The target is the plastocyanin-like domain of the non-catalytic subunit of pseutarin-C, a venom prothrombin activator from Pseudonaja textilis.

Target sequence: QLREYHIAAQLEDWDYNPQPEELSRLSESDLTFKKIVYREYELDFKQEEPRDALSGLLGPTLRGEVGDSLIIYFKNFATQPVSIHPQSAVYNKWSEGSSYSDGTSDVERLDDAVPPGQSFKYVWNITAEIGPKKADPPCLTYAYYSHVNMVRDFNSGLIGALLIC

Starting minibinder: GREAALRRIRDAAVERAVREDDLMGPLRRALRRFNRLYPDPDAEREAIRFMQQMAVAYLEERERRRRR

In silico complex, binder last:
Amino acid sequence: QLREYHIAAQLEDWDYNPQPEELSRLSESDLTFKKIVYREYELDFKQEEPRDALSGLLGPTLRGEVGDSLIIYFKNFATQPVSIHPQSAVYNKWSEGSSYSDGTSDVERLDDAVPPGQSFKYVWNITAEIGPKKADPPCLTYAYYSHVNMVRDFNSGLIGALLIC
Amino acid sequence: GREAALRRIRDAAVERAVREDDLMGPLRRALRRFNRLYPDPDAEREAIRFMQQMAVAYLEERERRRRR
């Protein structure tokens, strides 16, 4: 079955310790940190979808079942090249290879390093090899993340949950 | 019980990730252990919570060390 997601990478100010008490007005303006995070959008990337409060810094939770193809329409609203890939080694790399753009760019590296302002269509095929086995829970939890520069990308906040059922 | 075990896995993973300045390996191992330990009824929400807590704890500690 096909499942479609519209995911963007974008800059956000992140507050590790939000102050609901309002009692202390710290003079330190650096209590927030610039992050690049994954967020889910409507079809045309004009309106961000409501967020699950449980996710916090994590991107949207992506879900698939064995036998599904997950189609990720990805757009980079951030200021550096990024990507989106599952931790699972079993996906159809060949099917990742379509850009939304007019096709006049350097295409060889678009799926691995989507430039600022650019888009890429990923297709992730979910095989039984990565799915739950008889002794497993009904769903297994994996991560998805950017791996253009893995240390930089993780420290920016580019990580989310991928549930395979 | 299981909650305490998951908390210990998360804390150990964060400690290692901070020491090594690399979340990926410890995260991957922690998720593998989570997948073996957590039975069904609330697995999805607990998985999200587990990952979110681990990622935030790692990043917050890393930020604190770099501000020194």

All structures here are computer models, and the binding outcomes are predicted from them rather than measured.

Do the binder mutations Met24Val, Leu27Ile and Glu60Leu improve binding, or are they a liability?

Result: Neither; they are predicted to be neutral, and the starting design remains the incumbent, the best so far. In helix 2, Val24 reaches the same hydrophobic patch as methionine, formed by target Tyr145, Met150 and Phe154, while Ile27 nearly loses touch with target Ile159. In helix 3, Leu60 rests against target Tyr16 as glutamate did, suggesting that this contact needs no charge.

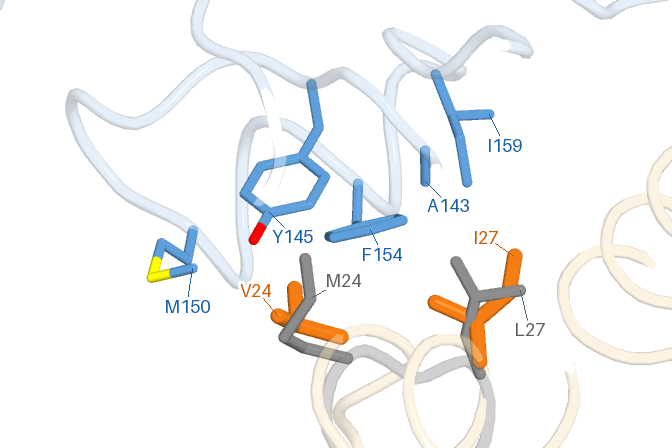
Met24Val and Leu27Ile near target Tyr145, Met150, Phe154 and Ile159, with old side chains gray, new ones orange and target residues blue. Each close-up shows one of several predicted models, with close polar atoms joined by dashes; the discussion ignores those that don't recur across predictions.

What do Arg28Glu, Ile48Val and Met51Ile do to the interaction with the target?

Result: They slightly loosen the predicted interaction, so the incumbent stays. Glu28 gains hydrogen bonds to target Ser88 and Tyr145, and Val48 keeps its hold on target Leu54 and Thr61. Ile51 retains target Ala161 but trades Ala143 and Ile159 for Leu58. These contacts do not clearly explain the decline.

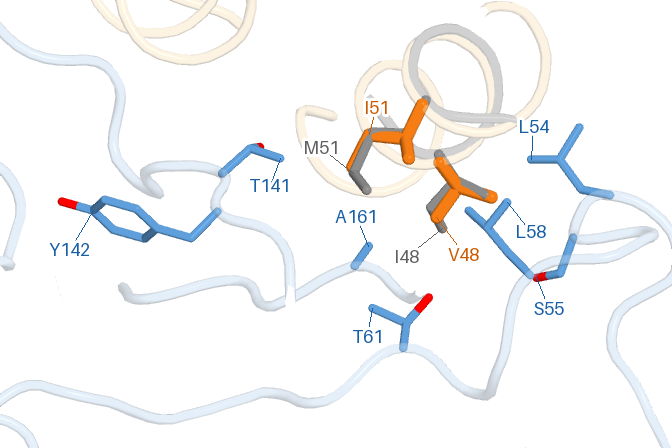
Met51Ile and Ile48Val among target Leu54, Leu58, Thr61 and Ala161.

Where does the variant with Met51Leu and Glu63Asp stand relative to the incumbent?

Result: Slightly ahead in predicted binding, and both mutations are carried forward. Leu51 sits against target Leu58 and Ala161, as isoleucine did. Asp63 keeps the salt bridge to target Lys35 and adds a hydrogen bond to target Tyr16. That bond may help, as may leucine's good fit to a helix, but the two effects cannot be separated.

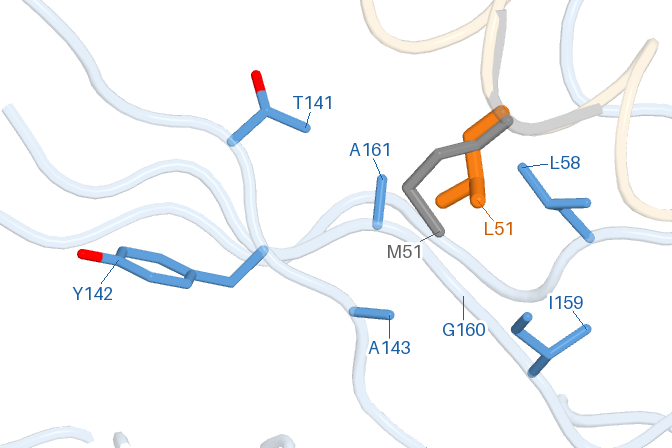
Met51Leu among target Leu58, Ala143, Ile159 and Ala161.

Do Ile48His and Asp63Gln reduce the binder's affinity?

Result: No, predicted affinity seems steady, and the incumbent stays. His48 exchanges packing against target Leu54 and Thr61 for contact with Ser55 and Leu58, plus hydrogen bonds to the target backbone at Leu54 and Ser55. Uncharged Gln63 loses the salt bridge to target Lys35 and the bond to Tyr16. Gains and losses may cancel.

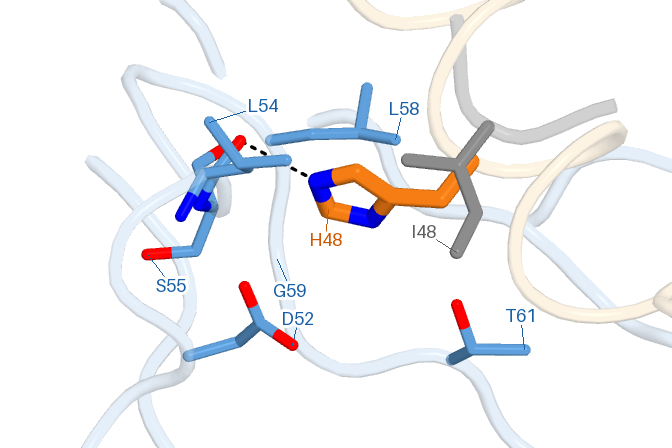
Ile48His near target Leu54, Ser55, Leu58 and Thr61.

Do Asp21Thr, Asn35Ile and Ile48His improve binding?

Result: No, predicted binding is far worse, and the variant is dropped. It has no reliable modelled position on the target, so its contacts are unknown. Binder Asp21 had only grazed target Asn155, whereas binder Asn35 hydrogen-bonded to the backbone of target Thr141, which an isoleucine side chain cannot do. Since His48 was tolerated earlier, losing Asn35 is a plausible cause.

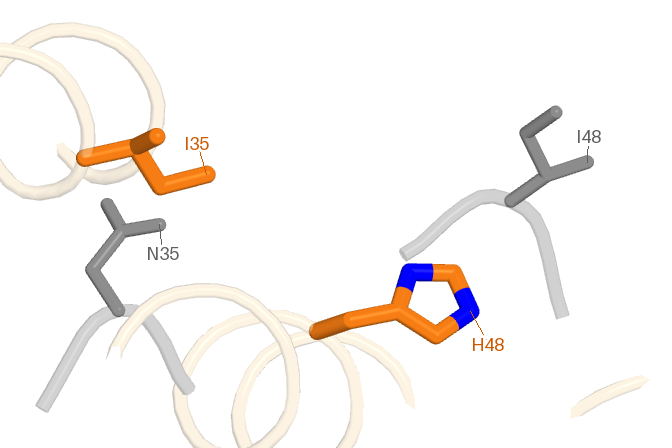
Ile48His and Asn35Ile, with the old binder laid onto the new pose and no target residue near enough to draw.

Do Leu51Val and Gln52Val improve binding, or are they a liability?

Result: They are a predicted liability and are not kept. Val51 only brushes target Leu58 and Ala161, where leucine packed. Val52 retains glutamine's contacts with target Ser55 and Leu58 and adds Leu54. Valine may be too short at position 51, and adjacent beta-branched residues may also strain the helix.

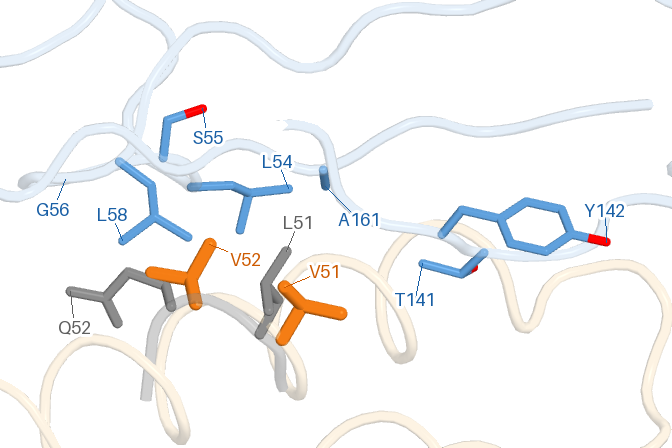
Gln52Val and Leu51Val near target Leu54, Ser55, Leu58 and Ala161.

What do Arg45Tyr and Arg64His do to the interaction?

Result: Nothing notable; the modelled interaction holds, as does the incumbent. Tyr45 leans on target Leu54 just as arginine did, and His64 settles against target Phe33, which arginine only skimmed. Rings appear acceptable at these helix 3 positions without offering an advantage.

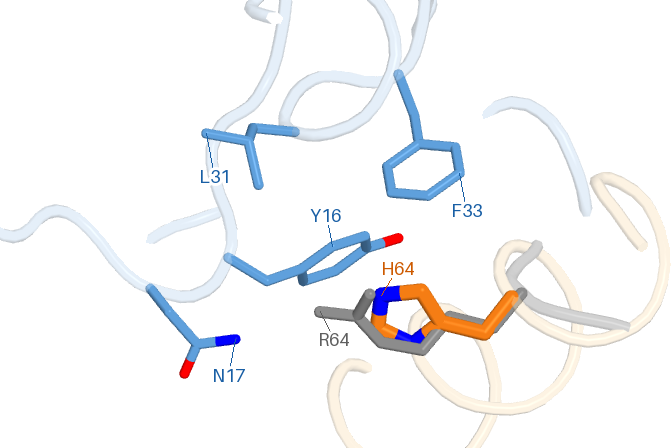
Arg64His near target Tyr16, Asn17, Leu31 and Phe33.

Where does the variant with Arg49Phe and Leu59Trp stand against the incumbent?

Result: Behind it in predicted binding, so neither mutation is kept. Trp59 preserves leucine's contacts with target Tyr16 and Asn155, adds Leu57, Gly157 and Ile159, and bonds to the backbone of Phe154. However, binder Phe49 and Ile48 lose their packing against target Leu54, and binder Gln52 leaves target Leu58. The bulky indole may win its contacts at the expense of fit farther along helix 3.

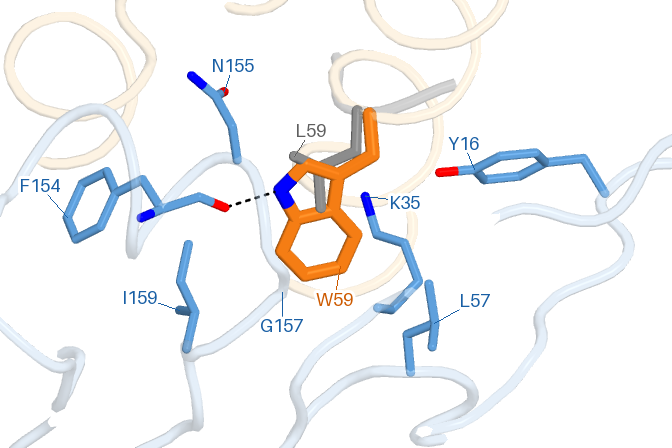
Leu59Trp among target Tyr16, Leu57, Phe154, Asn155 and Ile159.

Do Phe34Gln, Gln52Phe and Arg67Trp reduce the binder's affinity?

Result: Yes, predicted affinity falls sharply, and the incumbent stays. Gln34, like phenylalanine, hardly reaches target Thr141, while Trp67 extends from target Phe33 onto Ser29 and Asp30. Phe52 leaves target Ser55 and reaches Ala143, Ile159, Gly160 and Ala161. The binder shifts, and its Glu44 loses the salt bridge to target Arg63. Making room for the ring at position 52 may be what displaces it.

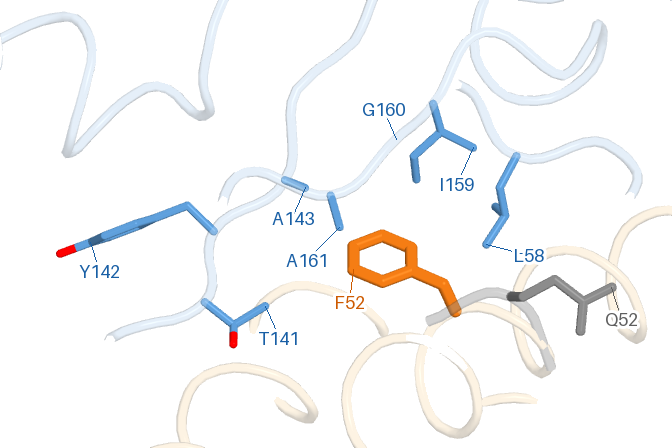
Gln52Phe among target Leu58, Ala143, Ile159, Gly160 and Ala161.

Do Glu44Leu, Ile48Tyr and Glu60Ser improve binding?

Result: No, they make computed binding far worse and are discarded. The binder cannot be placed with confidence, leaving only the old contacts as clues. Leu44 cannot replace glutamate's salt bridge to target Arg63, and Tyr48 may be too large for isoleucine's place against target Leu54 and Thr61. Ser60 may fall short of target Tyr16 and Asn17, both of which glutamate reached.

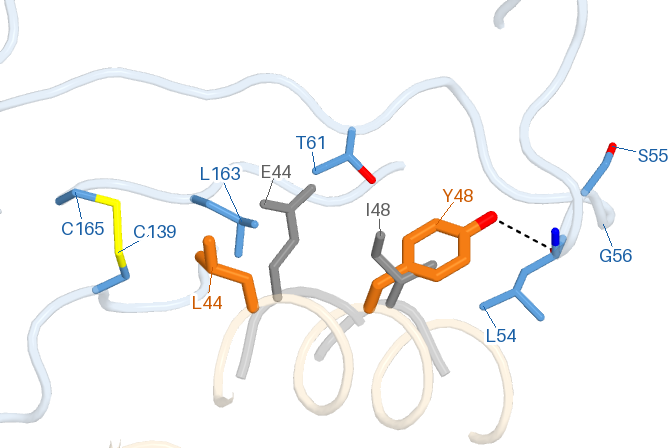
Ile48Tyr and Glu44Leu with target Leu54, Thr61, Cys139 and Leu163.

Do Met24Val and Tyr58Ser improve binding, or are they a liability?

Result: They are predicted to be a liability, so the incumbent stays. Val24 keeps methionine's contacts with target Tyr145 and Met150. Tyr58 both packed against and hydrogen-bonded to target Asn155, but the short Ser58 makes no lasting contact. Because Val24 appeared earlier in a neutral variant, removing the tyrosine is the likelier cause.

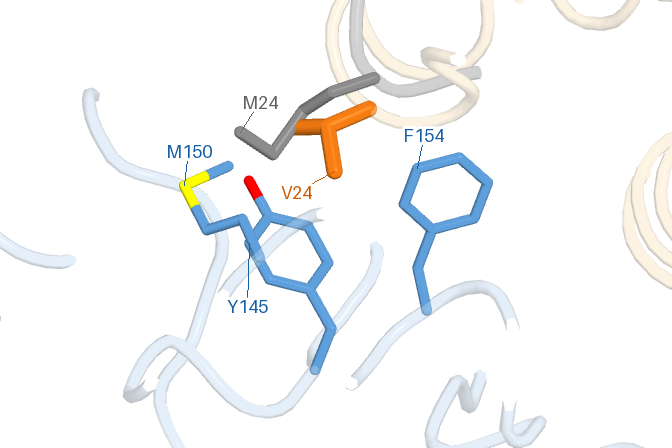
Met24Val beside target Tyr145, Met150 and Phe154.

What do Met24Ile and Glu60Arg do to the interaction?

Result: They tighten the predicted interaction, and this variant becomes the incumbent. Ile24 keeps target Tyr145 and exchanges Met150 for Phe154, a ring that binder Leu27 and Tyr58 now also contact. Arg60 stays against target Tyr16 but lacks glutamate's hydrogen bond to Asn17. Better burial of target Phe154 could explain the gain, though neither mutation is tested alone.

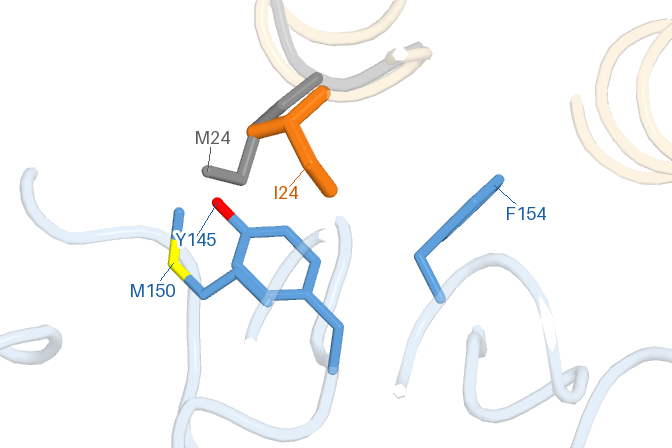
Met24Ile beside target Tyr145, Met150 and Phe154.

Where does the variant with Ala43Gln, Ile48Val and Gln52Asn stand relative to the incumbent?

Result: Level with it in predicted binding, so nothing is carried forward. Where alanine had no stable contact, Gln43 reaches target Pro137 and hydrogen-bonds to Thr141 and the backbone of Cys139. Val48 and Asn52 preserve the earlier packing, and Asn52 bonds to the backbone of target Leu57. These gains may be offset by repulsion as binder Glu44 approaches target Asp52.

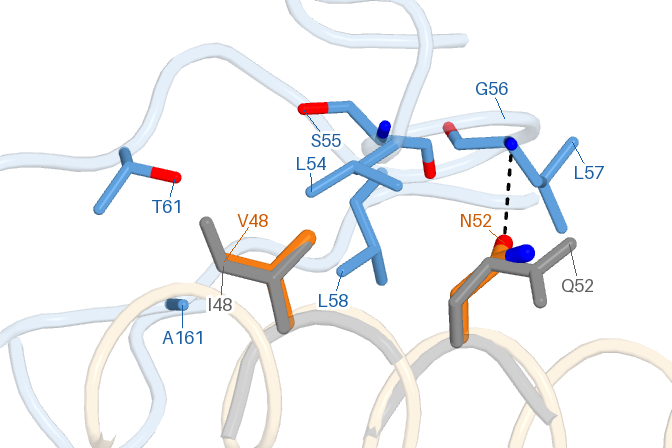
Ile48Val and Gln52Asn near target Leu54, Ser55, Leu57, Leu58 and Thr61.

Do Pro41Gly, Ala43Gln and Arg66Ala reduce the binder's affinity?

Result: No, predicted affinity increases, and all three join the incumbent. Gln43 again touches target Cys139 and bonds to its backbone, while binder Pro39 gains contact with target Pro137. Positions 41 and 66 make no lasting contact before or after. Flexible Gly41 may let the loop before helix 3 settle against the target, but no single mutation can be credited.

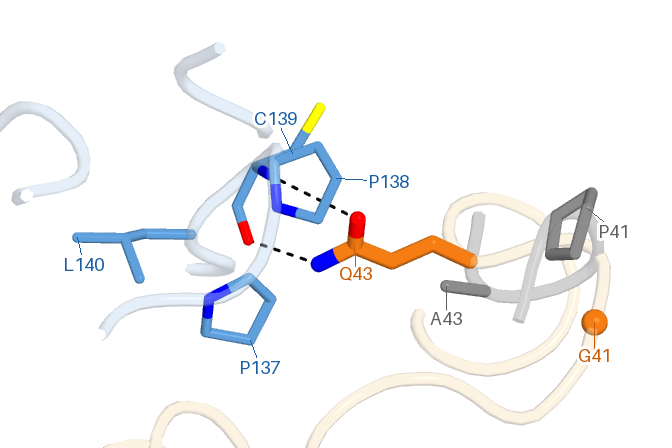
Ala43Gln and Pro41Gly near target Pro137, Pro138, Cys139 and Leu140.

Do Asn35Leu and Tyr58His improve binding?

Result: No, predicted binding is far worse, and the incumbent stays. His58 keeps tyrosine's contact with target Phe154 and its hydrogen bond to Asn155, though not the packing against Asn155. Leu35 loses the bond to the backbone of target Thr141 and scarcely meets Leu140. Binder Leu27, Leu31 and Phe34 also lose contacts, suggesting that Asn35 anchors helix 2.

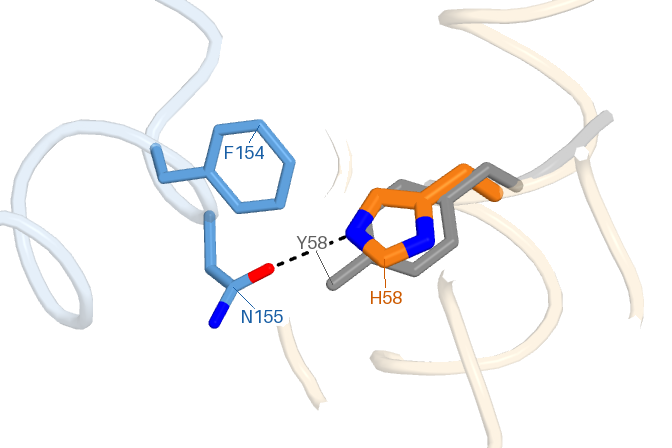
Tyr58His beside target Phe154 and Asn155.

Do Tyr38Met, Leu51Ile and Gln52Asp improve binding, or are they a liability?

Result: Neither; the prediction is neutral, and they are not kept. In the loop, Met38 holds target Asp136 and Pro137 but loses Pro138. Ile51 adds target Ile159, and binder Asp52 trades contact with target Ser55 for a bond to the backbone of Leu57. Meanwhile, the target's own Asp52 loses its salt bridge with binder Arg45 and lies near binder Glu44, perhaps cancelling the gains.

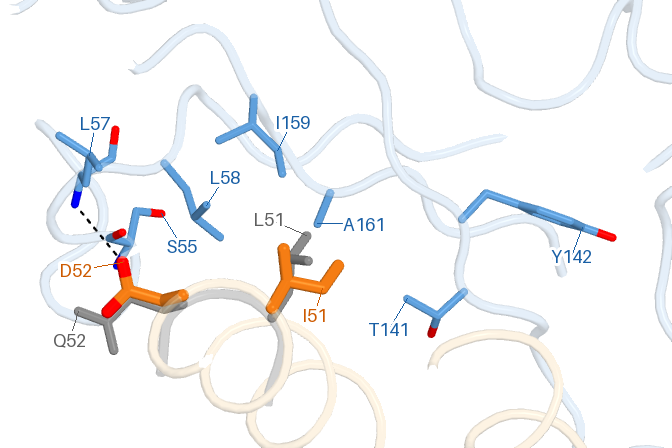
Leu51Ile and Gln52Asp near target Ser55, Leu57, Leu58, Ile159 and Ala161.

What do Asp22Phe and Arg60Ile do to the interaction?

Result: Nothing notable is predicted, so the incumbent stays. Phe22, in a loop, covers target Met150 and Val151, where aspartate only grazed Val151. Ile60 lies against target Tyr16 as arginine did. The contacts leave unexplained why the added hydrophobic packing brings no net benefit.

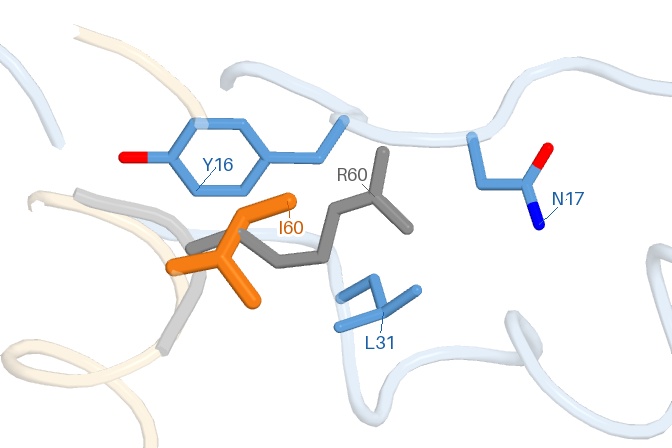
Arg60Ile near target Tyr16, Asn17 and Leu31.

Where does the variant with Leu23Ser and Asp63Glu stand against the incumbent?

Result: Level with it in predicted binding, and neither mutation is adopted. Ser23 still touches target Phe154. Glu63 reproduces aspartate's hydrogen bond to target Tyr16, packing against Phe33 and salt bridge to Lys35, so either acidic side chain seems to serve.

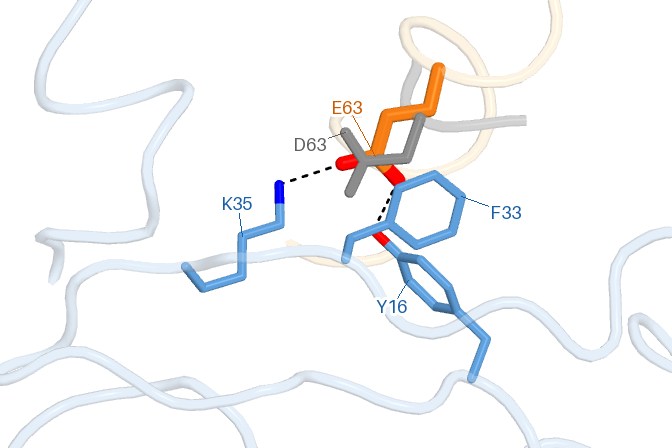
Asp63Glu beside target Tyr16, Phe33 and Lys35.

The best design overall carries Met24Ile, Pro41Gly, Ala43Gln, Met51Leu, Glu60Arg, Glu63Asp and Arg66Ala. It is predicted to bind far better than the starting design, with a confidently modelled interface.

Final sequence: GREAALRRIRDAAVERAVREDDLIGPLRRALRRFNRLYPDGDQEREAIRFLQQMAVAYLRERDRRARR

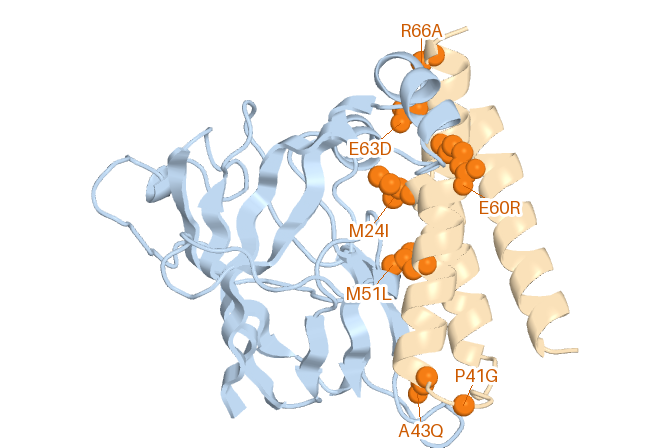
The whole final complex, with the target pale blue, the binder pale orange and side chains that differ from the start as orange spheres.

The predictions favor two helices that lay medium-sized hydrophobic side chains on this target, secured by a few polar contacts. Because every variant combines mutations, the preferences at individual positions are inferences.

In helix 2, they favor aliphatic residues such as Ile24 and Leu27 around target Phe154, with binder Leu31 against target Tyr142 and Ala143. Binder Asn35 should keep its bond to the backbone of target Thr141, since both variants with a hydrophobic residue there fare far worse. Binder Tyr38, Pro39 and Gln43 extend the interface along the target loop from Asp136 to Cys139.

In helix 3, the predictions favor Glu44 opposite target Arg63, a moderately sized residue at 48, leucine at 51 and a polar residue at 52. Farther along, they favor Tyr58 against target Phe154 and Asn155, and Leu59 against target Tyr16. An acid at binder position 63 pairs with target Lys35, though glutamine appears tolerable, and position 60 accepts both charged and aliphatic side chains.

The predictions argue against shrinking binder positions 51 or 58, and against large aromatic rings at 48, 52 or 59. Added contacts often bring no predicted gain when existing packing or charge pairing is disturbed.